Q: What is the target?

A: It is the small subunit of acetolactate synthase from Actinomycetes, or possibly one domain of it.

Q: Here is the target sequence: MTRHSLSLLLRNEPGALARIVVLFSSRGVDVESLSLAPVERGDLSRLDVVVDLQAGRTVVQLIKQLGRVVDVKNVVDRTHDEALELGA

And here is the starting nanobody: ELQLVESGGGLVQAGGSLTVSCAASGFTGSVVEEGWSRQAPGKERELVAGIRSDGSTFYADTVKGRFTISRDNAKNTLYLQMNSLKPEDTAMYYCARFLRSRSNPNPLKLYWGQGTQVTVSG

Here is the predicted structure of the unmutated complex.
């Protein structure tokens, strides 16, 4: 398993968070943690999630799948940024 | 420790009705959102319905008008009333909750139940 930190910008639509979580479950992605907070700019929220991927799965594929969700405006892999942010 | 246990699944004829429930025990914190998903053999899990802490509900297009989500806070139980059932509704039904801890409201905690089977024949 490999651990990845992802940040998603979501529209504040009913069911947006649930659709993301169902996608993770469908792909066998183990969710270690998630944090949801509104973004002051309009009707968006930021979802920060830490996931564990099974062997043979890539974060690139997961990011592509997440980007196809209508509620998702942006997906960023922050795994390396997370290490720098903890150091600060 | 939080446990989510689904029940009420079974075999039902097309056009029939069934209620599934999800009882929560060991609950601590406040519920942000809870809901139902389902997975048929060989298919991906899909969202069915959800209810947020403010009481607002949402449904997948495939079940709108036929399914109703509700909760009983006194019993700490989530319900899904399923009417006008079709063979395509055959699936394992799972409940889930997002909780916000009183002591640490971030991160949210996600809990899944083990599922209850609904089979619609005919």
């Amino acid at each position: 398993m490999t651990r990845h930190s992802l940040s998603l910008l979501l529209r504040n639509e009913p069911g947006a968070l649930a659709r993301i979580v169902v996608l993770f479950s469908s792909r066998g992605v183990d969710v270690e943690s998630l944090s949801l907070a509104p973004v002051e700019r309009g009707d968006l929220s930021r979802l920060d999630v830490v996931v564990d991927l099974q062997a043979g799965r890539t974060v690139v594929q997961l990011i592509k799948q997440l980007g196809r969700v209508v509620d998702v405006k942006n997906v960023v892999d922050r795994t390396h940024d997370e290490a720098l942010e903890l150091g600060a | 420790e939080l446990q989510l246990v689904e029940s009420g699944g079974g075999l039902v004829q097309a056009g029939g009705s069934l209620t599934v429930s999800c009882a929560a025990s060991g609950f601590t914190g406040s519920v942000v959102e809870e809901g139902w998903s389902r997975q048929a053999p060989g298919k991906e899990r899909e969202l069915v319905a959800g209810i947020r802490s403010d009481g607002s509900t949402f449904y997948a297009d495939t079940v709108k008008g036929r399914f109703t989500i509700s909760r009983d806070n006194a019993k700490n139980t989530l319900y899904l009333q399923m009417n006008s059932l079709k063979p395509e509704d055959t699936a394992m039904y799972y409940c889930a909750r997002f909780l916000r801890s009183r002591s640490n409201p971030n991160p949210l905690k996600l809990y899944w139940g083990q599922g209850t089977q609904v089979t619609v024949s005919g």

Where do they meet?

A: The site spans the target's loop residues P14 and G15, a helical face from L17 to R27, and a strand from L34 to A37. Numbering runs sequentially along each chain, without an antibody scheme. All structures and outcomes here are computed predictions, plausible but untested by experiment.

Q: What does the first step, F58Y, do?

A: The binder's F58, in CDR2, rests on the target's P14, G15 and A18. The variant ties with the start in the prediction, so F58 stays. Tyrosine covers the same residues, and its hydroxyl seems to add little.

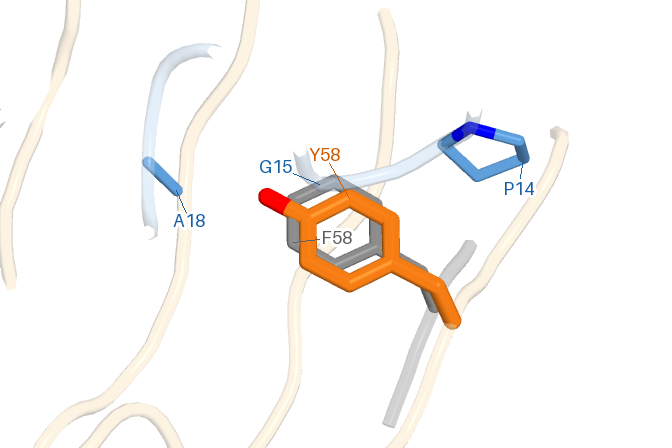
F58Y beside target P14, G15 and A18, with the old side chain gray, the new one orange and target residues blue. Dashes in these pictures mark polar contacts in a single prediction; the description keeps to bonds found in a majority of the models.

Q: And a larger ring against that patch, F58W?

A: It underperforms in silico and is dropped. No reliable bound arrangement emerges, so excess bulk is only a possible explanation.

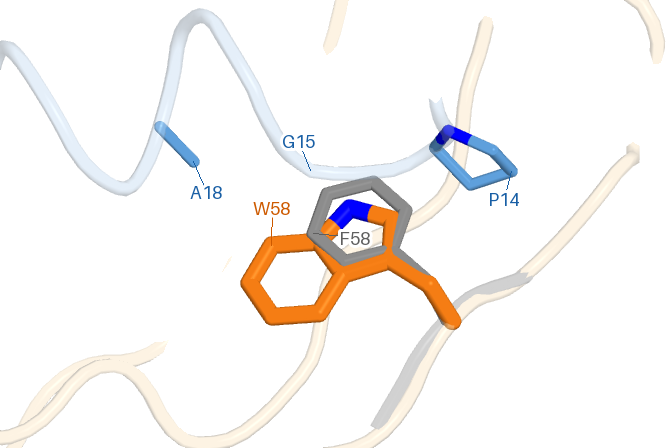
F58W laid onto the earlier design's pose, with target P14, G15 and A18.

Q: What about L110D in CDR3?

A: L110 lies against the target's V21. The mutation comes out behind in the prediction, and leucine stays. The complex cannot be placed with confidence, but a charge beside a nonpolar valine is probably costly.

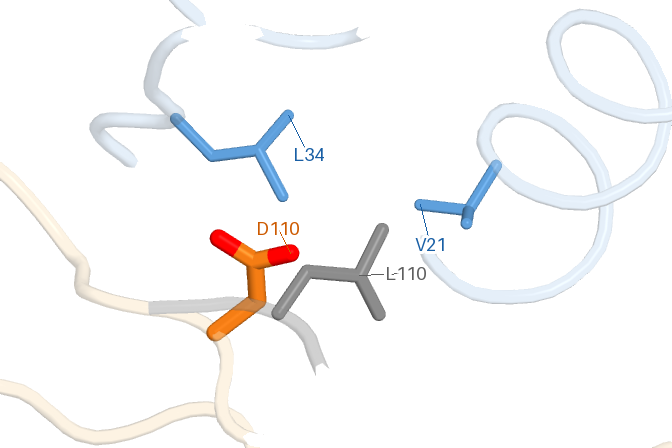
L110D with target V21 and L34.

Q: How does V32Y fare?

A: V32, in CDR1, makes no consistent contact with the target. Tyrosine outperforms it in silico, giving the best design so far. The ring reaches the target's L17 and L36, likely covering a hydrophobic patch between helix and strand that valine is too short to reach.

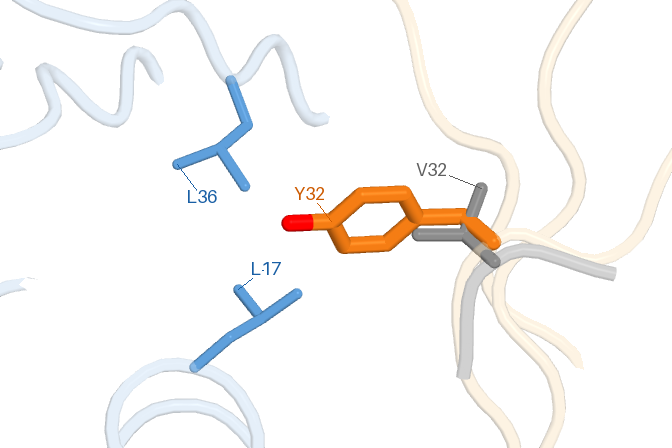
V32Y with target L17 and L36.

Q: What happens when R52T/F58Y is added?

A: In CDR2, R52 only grazes the target's P14, while F58 covers P14, G15 and A18. The pair comes out ahead in the prediction, and both are kept. T52 has no stable contact here, and Y58 retains the old ring's partners. Elsewhere, binder L47, F98 and N106 gain packing against target V22, A18 and S35, respectively. F58Y alone makes no difference in the starting design, which hints at R52T, but no variant isolates that mutation.

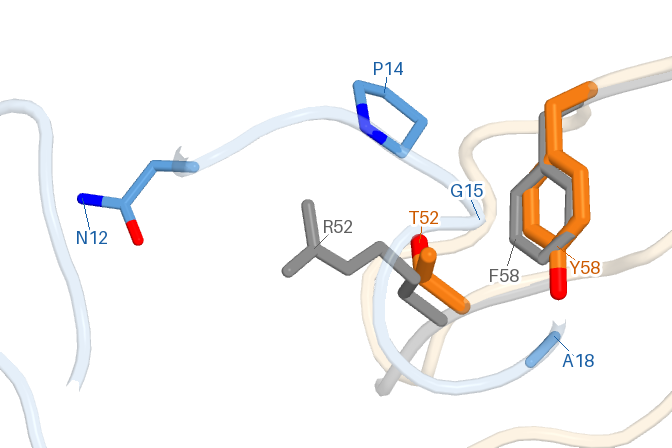
R52T/F58Y with target N12, P14, G15 and A18.

Q: And F98L/N106H in CDR3?

A: F98 sits against the target's L17, A18, V21 and L34. N106 touches S35 and L36 and hydrogen-bonds to the L36 backbone. This step falls behind the best design so far in the prediction, and neither mutation is kept. L98 holds only L17 and L34, and H106 merely skims the strand, although binder L110 picks up target V31. Reduced coverage of the helix is a plausible cause, but either mutation could contribute.

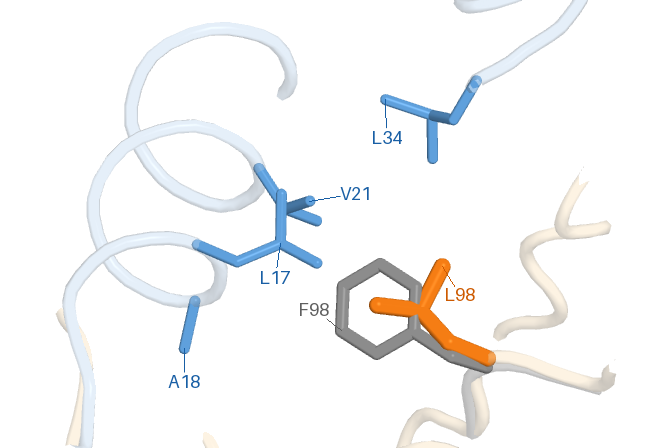
F98L with target L17, A18, V21 and L34.

Q: What does L108V do?

A: L108, in CDR3, forms a backbone-to-backbone hydrogen bond with the target's L34. The result is about level in silico, so leucine remains. Valine keeps that bond, which needs no side-chain atoms and may explain the tolerance. Nearby contacts shift: for instance, binder E33 gains a hydrogen bond to the target's G15 backbone, while binder F98 loses target L34.

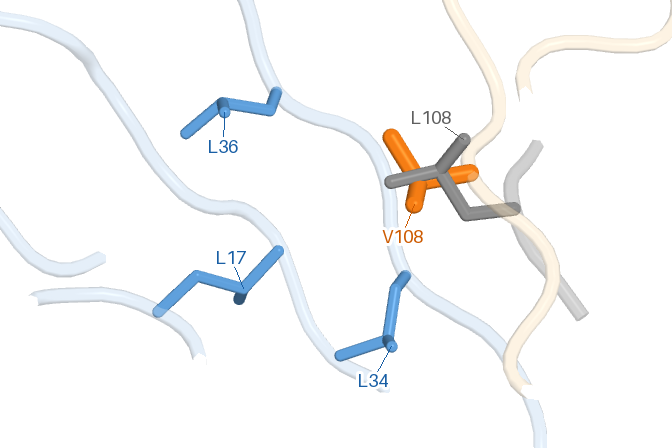
L108V with target L17, L34 and L36.

Q: What about Y32I?

A: Y32 leans on the target's L17 and L36. The prediction hardly changes, and tyrosine stays. Isoleucine only brushes L17, but binder L110 gains contact with target L34, which may compensate.

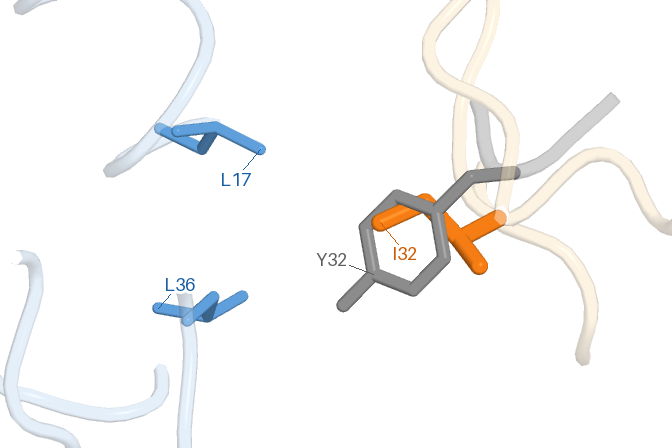
Y32I with target L17 and L36.

Q: How does Y58Q compare?

A: Y58 covers the target's P14, G15 and A18. Glutamine comes out far behind in the prediction and is discarded. No dependable pose results; a flexible polar chain is presumably a poor substitute for a flat ring against proline and glycine.

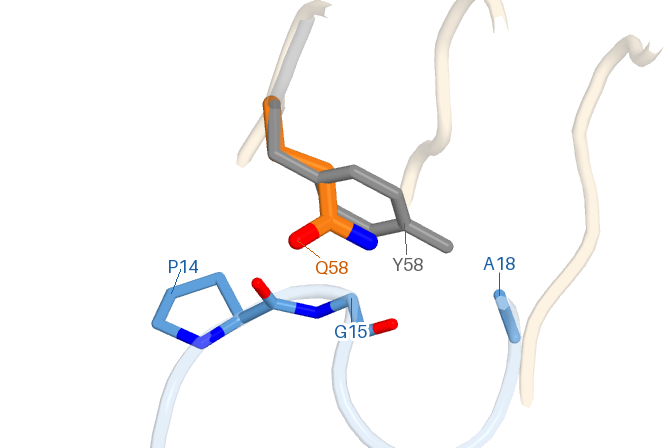
Y58Q laid onto the earlier design's pose, with target P14, G15 and A18.

Q: And L108Y?

A: L108 pairs its backbone with that of the target's L34. Tyrosine underperforms by a wide margin in silico, so leucine is retained. Y108 loses the hydrogen bond and scarcely reaches L34, and binder N106 loses its packing against target S35. Since valine is tolerated, the likely trouble is a bulky ring pushing CDR3 off the strand.

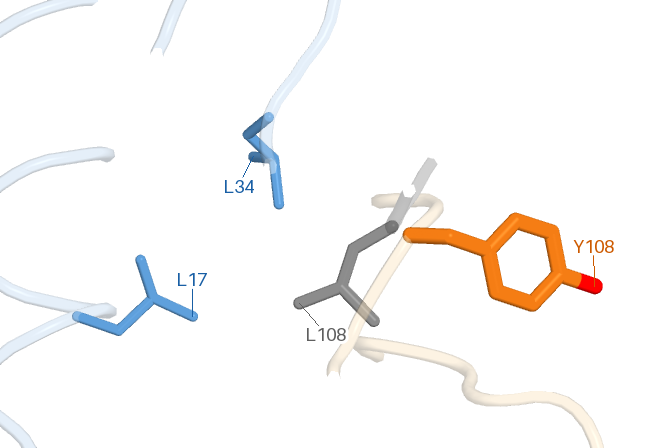
L108Y with target L17 and L34.

Q: What does Y58L give?

A: It removes the ring lying over target P14, G15 and A18. The variant lands far behind in the prediction and is set aside. Its placement is uncertain, but the result suggests that hydrophobicity alone is insufficient here and shape matters too.

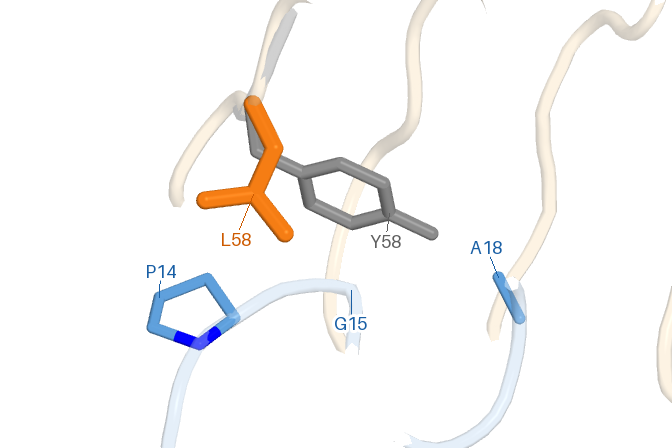
Y58L laid onto the earlier design's pose, with target P14, G15 and A18.

Q: What about P107R?

A: P107, in CDR3, makes only glancing contact with the target's L34 and S35. Arginine outperforms it in silico and joins the best design so far. R107 touches those residues just as lightly, so its own contacts do not explain the gain. Its neighbour N106 loses packing against S35 and now bonds to the target's L36 backbone through its own backbone. Removing proline may free the loop to pair with the strand.

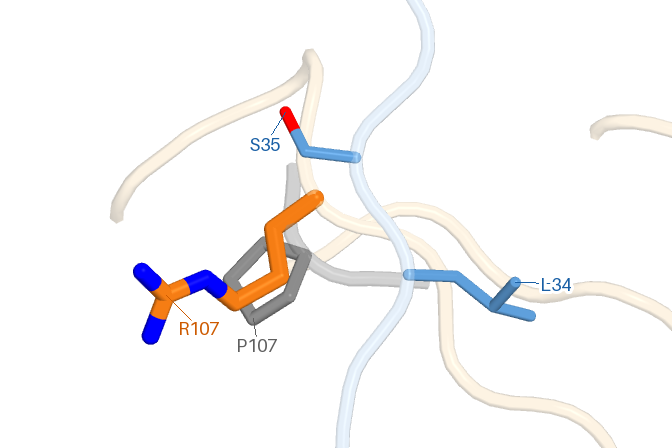
P107R with target L34 and S35.

Q: How does E33M/F98Y fare?

A: E33, in CDR1, brushes the target's G15 and A18, while F98 nestles among L17, A18, V21 and L34. This step underperforms heavily in silico, and both mutations are dropped. There is no trustworthy pose to inspect. A hydroxyl in that nonpolar patch could be costly, but its effect cannot be separated from that of E33M.

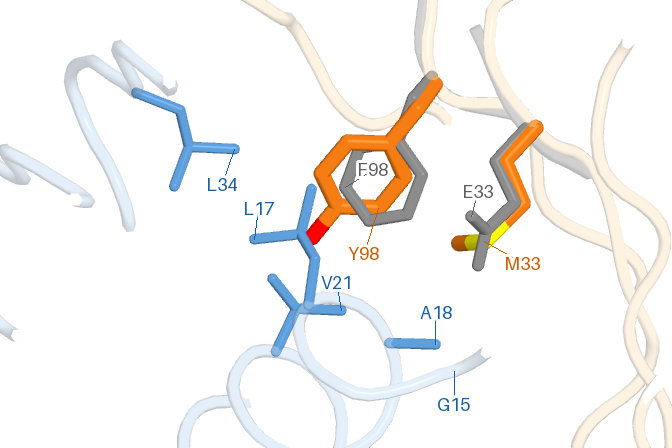
E33M/F98Y laid onto the earlier design's pose, with target G15, L17, A18, V21 and L34.

Q: And Y58N?

A: In the best design so far, Y58 rests on the target's P14 and G15. Asparagine comes out behind in the prediction, so tyrosine stays. N58 retains only P14, and a new hydrogen bond from binder E33 to the G15 backbone apparently fails to make up for the ring.

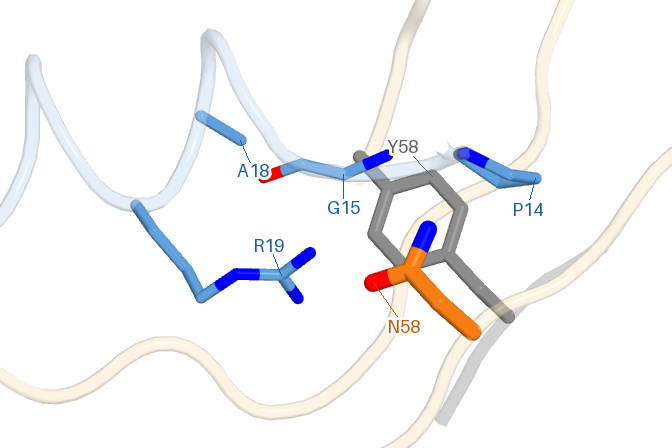
Y58N with target P14, G15, A18 and R19.

Q: What does N106H do by itself?

A: N106 pairs with the backbone of target L36 and lies against L36 and A37. The two designs are about even in silico, and asparagine remains. Histidine keeps the pairing and the A37 contact, with a further hydrogen bond to the L36 backbone. This points toward F98L as the liability in F98L/N106H, though the loop now also carries P107R.

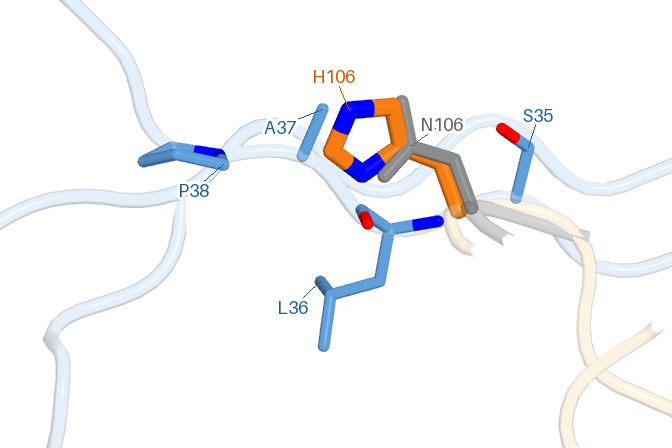
N106H with target S35, L36, A37 and P38.

Q: And N106Y, at that same contact with L36 and A37?

A: It also draws level in the prediction and is not adopted. Tyrosine preserves those contacts and extends to the target's P38. The shared backbone bond probably matters more than the side chain.

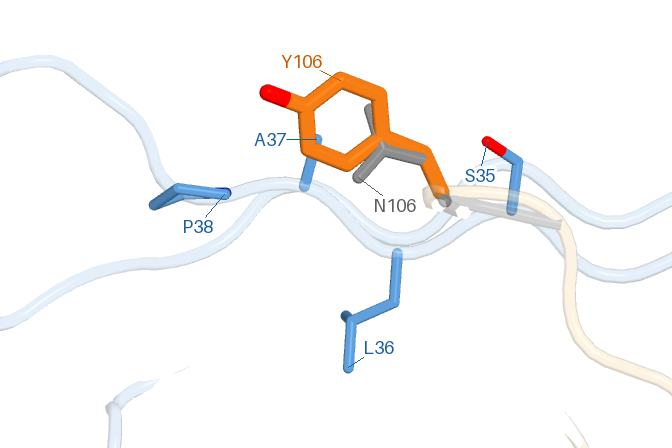
N106Y with target S35, L36, A37 and P38.

Q: What happens with the reversion Y32V?

A: Y32 still spans the target's L17 and L36. Valine underperforms in silico, so tyrosine is kept. V32 has no lasting contact, although binder Y58 regains target A18. Given the tie with isoleucine, this position seems to need reach more than an aromatic ring.

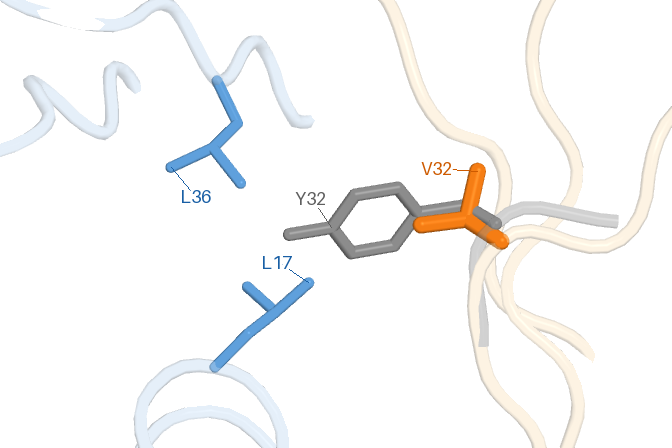
Y32V with target L17 and L36.

Q: What about L110I?

A: L110 touches the target's V21. The prediction is essentially unchanged, and leucine stays. Isoleucine contacts V21, V31 and L34, and binder L47 and L108 gain packing against target R19 and L34, respectively. Binder F98 loses L34, however, which may offset those additions.

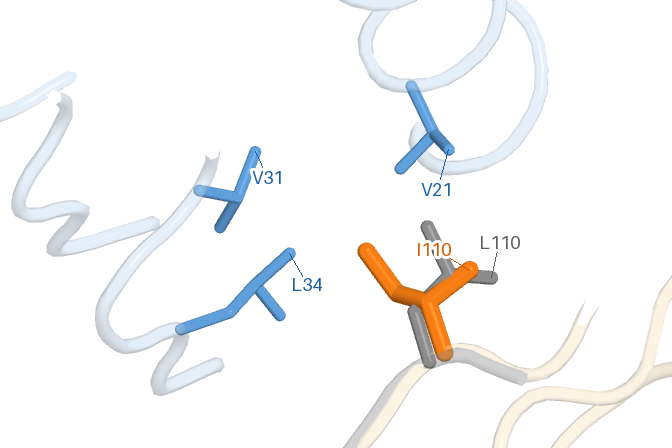
L110I with target V21, V31 and L34.

Q: Which design is best overall?

A: The one carrying V32Y/R52T/F58Y/P107R. It comes out far ahead of the start in the prediction, with moderate confidence in the modelled interface, where T52 now rests against the target's P14.

Its sequence is: ELQLVESGGGLVQAGGSLTVSCAASGFTGSVYEEGWSRQAPGKERELVAGITSDGSTYYADTVKGRFTISRDNAKNTLYLQMNSLKPEDTAMYYCARFLRSRSNPNRLKLYWGQGTQVTVSG

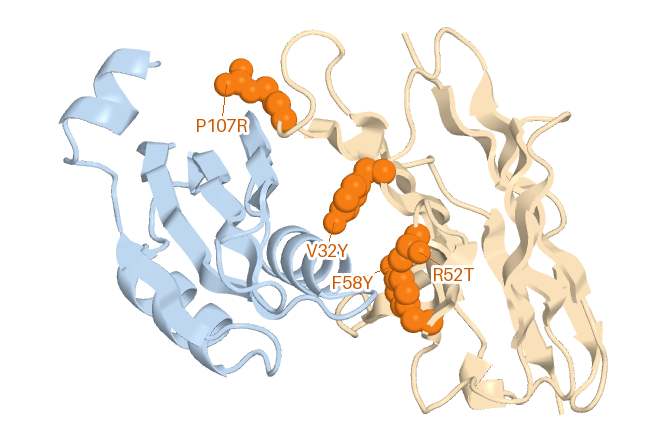
The whole final complex, with the target pale blue, the binder pale orange and side chains that differ from the start as orange spheres.

Q: So what does this target want from a binder?

A: The predictions favor nonpolar coverage of the helix and loop, together with backbone pairing along the strand. On the binder, that means tyrosine or phenylalanine at 58 over target P14 and G15, tyrosine or isoleucine at 32 toward L17, and leucine or isoleucine at 110 against V21. Binder F98 occupies the central hydrophobic patch and seems worth keeping, though it is only changed alongside other mutations.

Binder positions 106 and 108 supply the backbone bonds to target L36 and L34. Position 106 accepts asparagine, histidine or tyrosine, 108 accepts leucine or valine, and arginine is favored over proline between them. Threonine at 52 is favored in combination with Y58. The framework contributes too, though it is never varied: E44 forms a salt bridge with target R27, R45 contacts V22 and S26, and L47 covers A18 and V22.

The predictions argue against tryptophan, leucine, glutamine or asparagine at 58, valine at 32, tyrosine at 108 and aspartate at 110, as well as the pairs F98L/N106H and E33M/F98Y.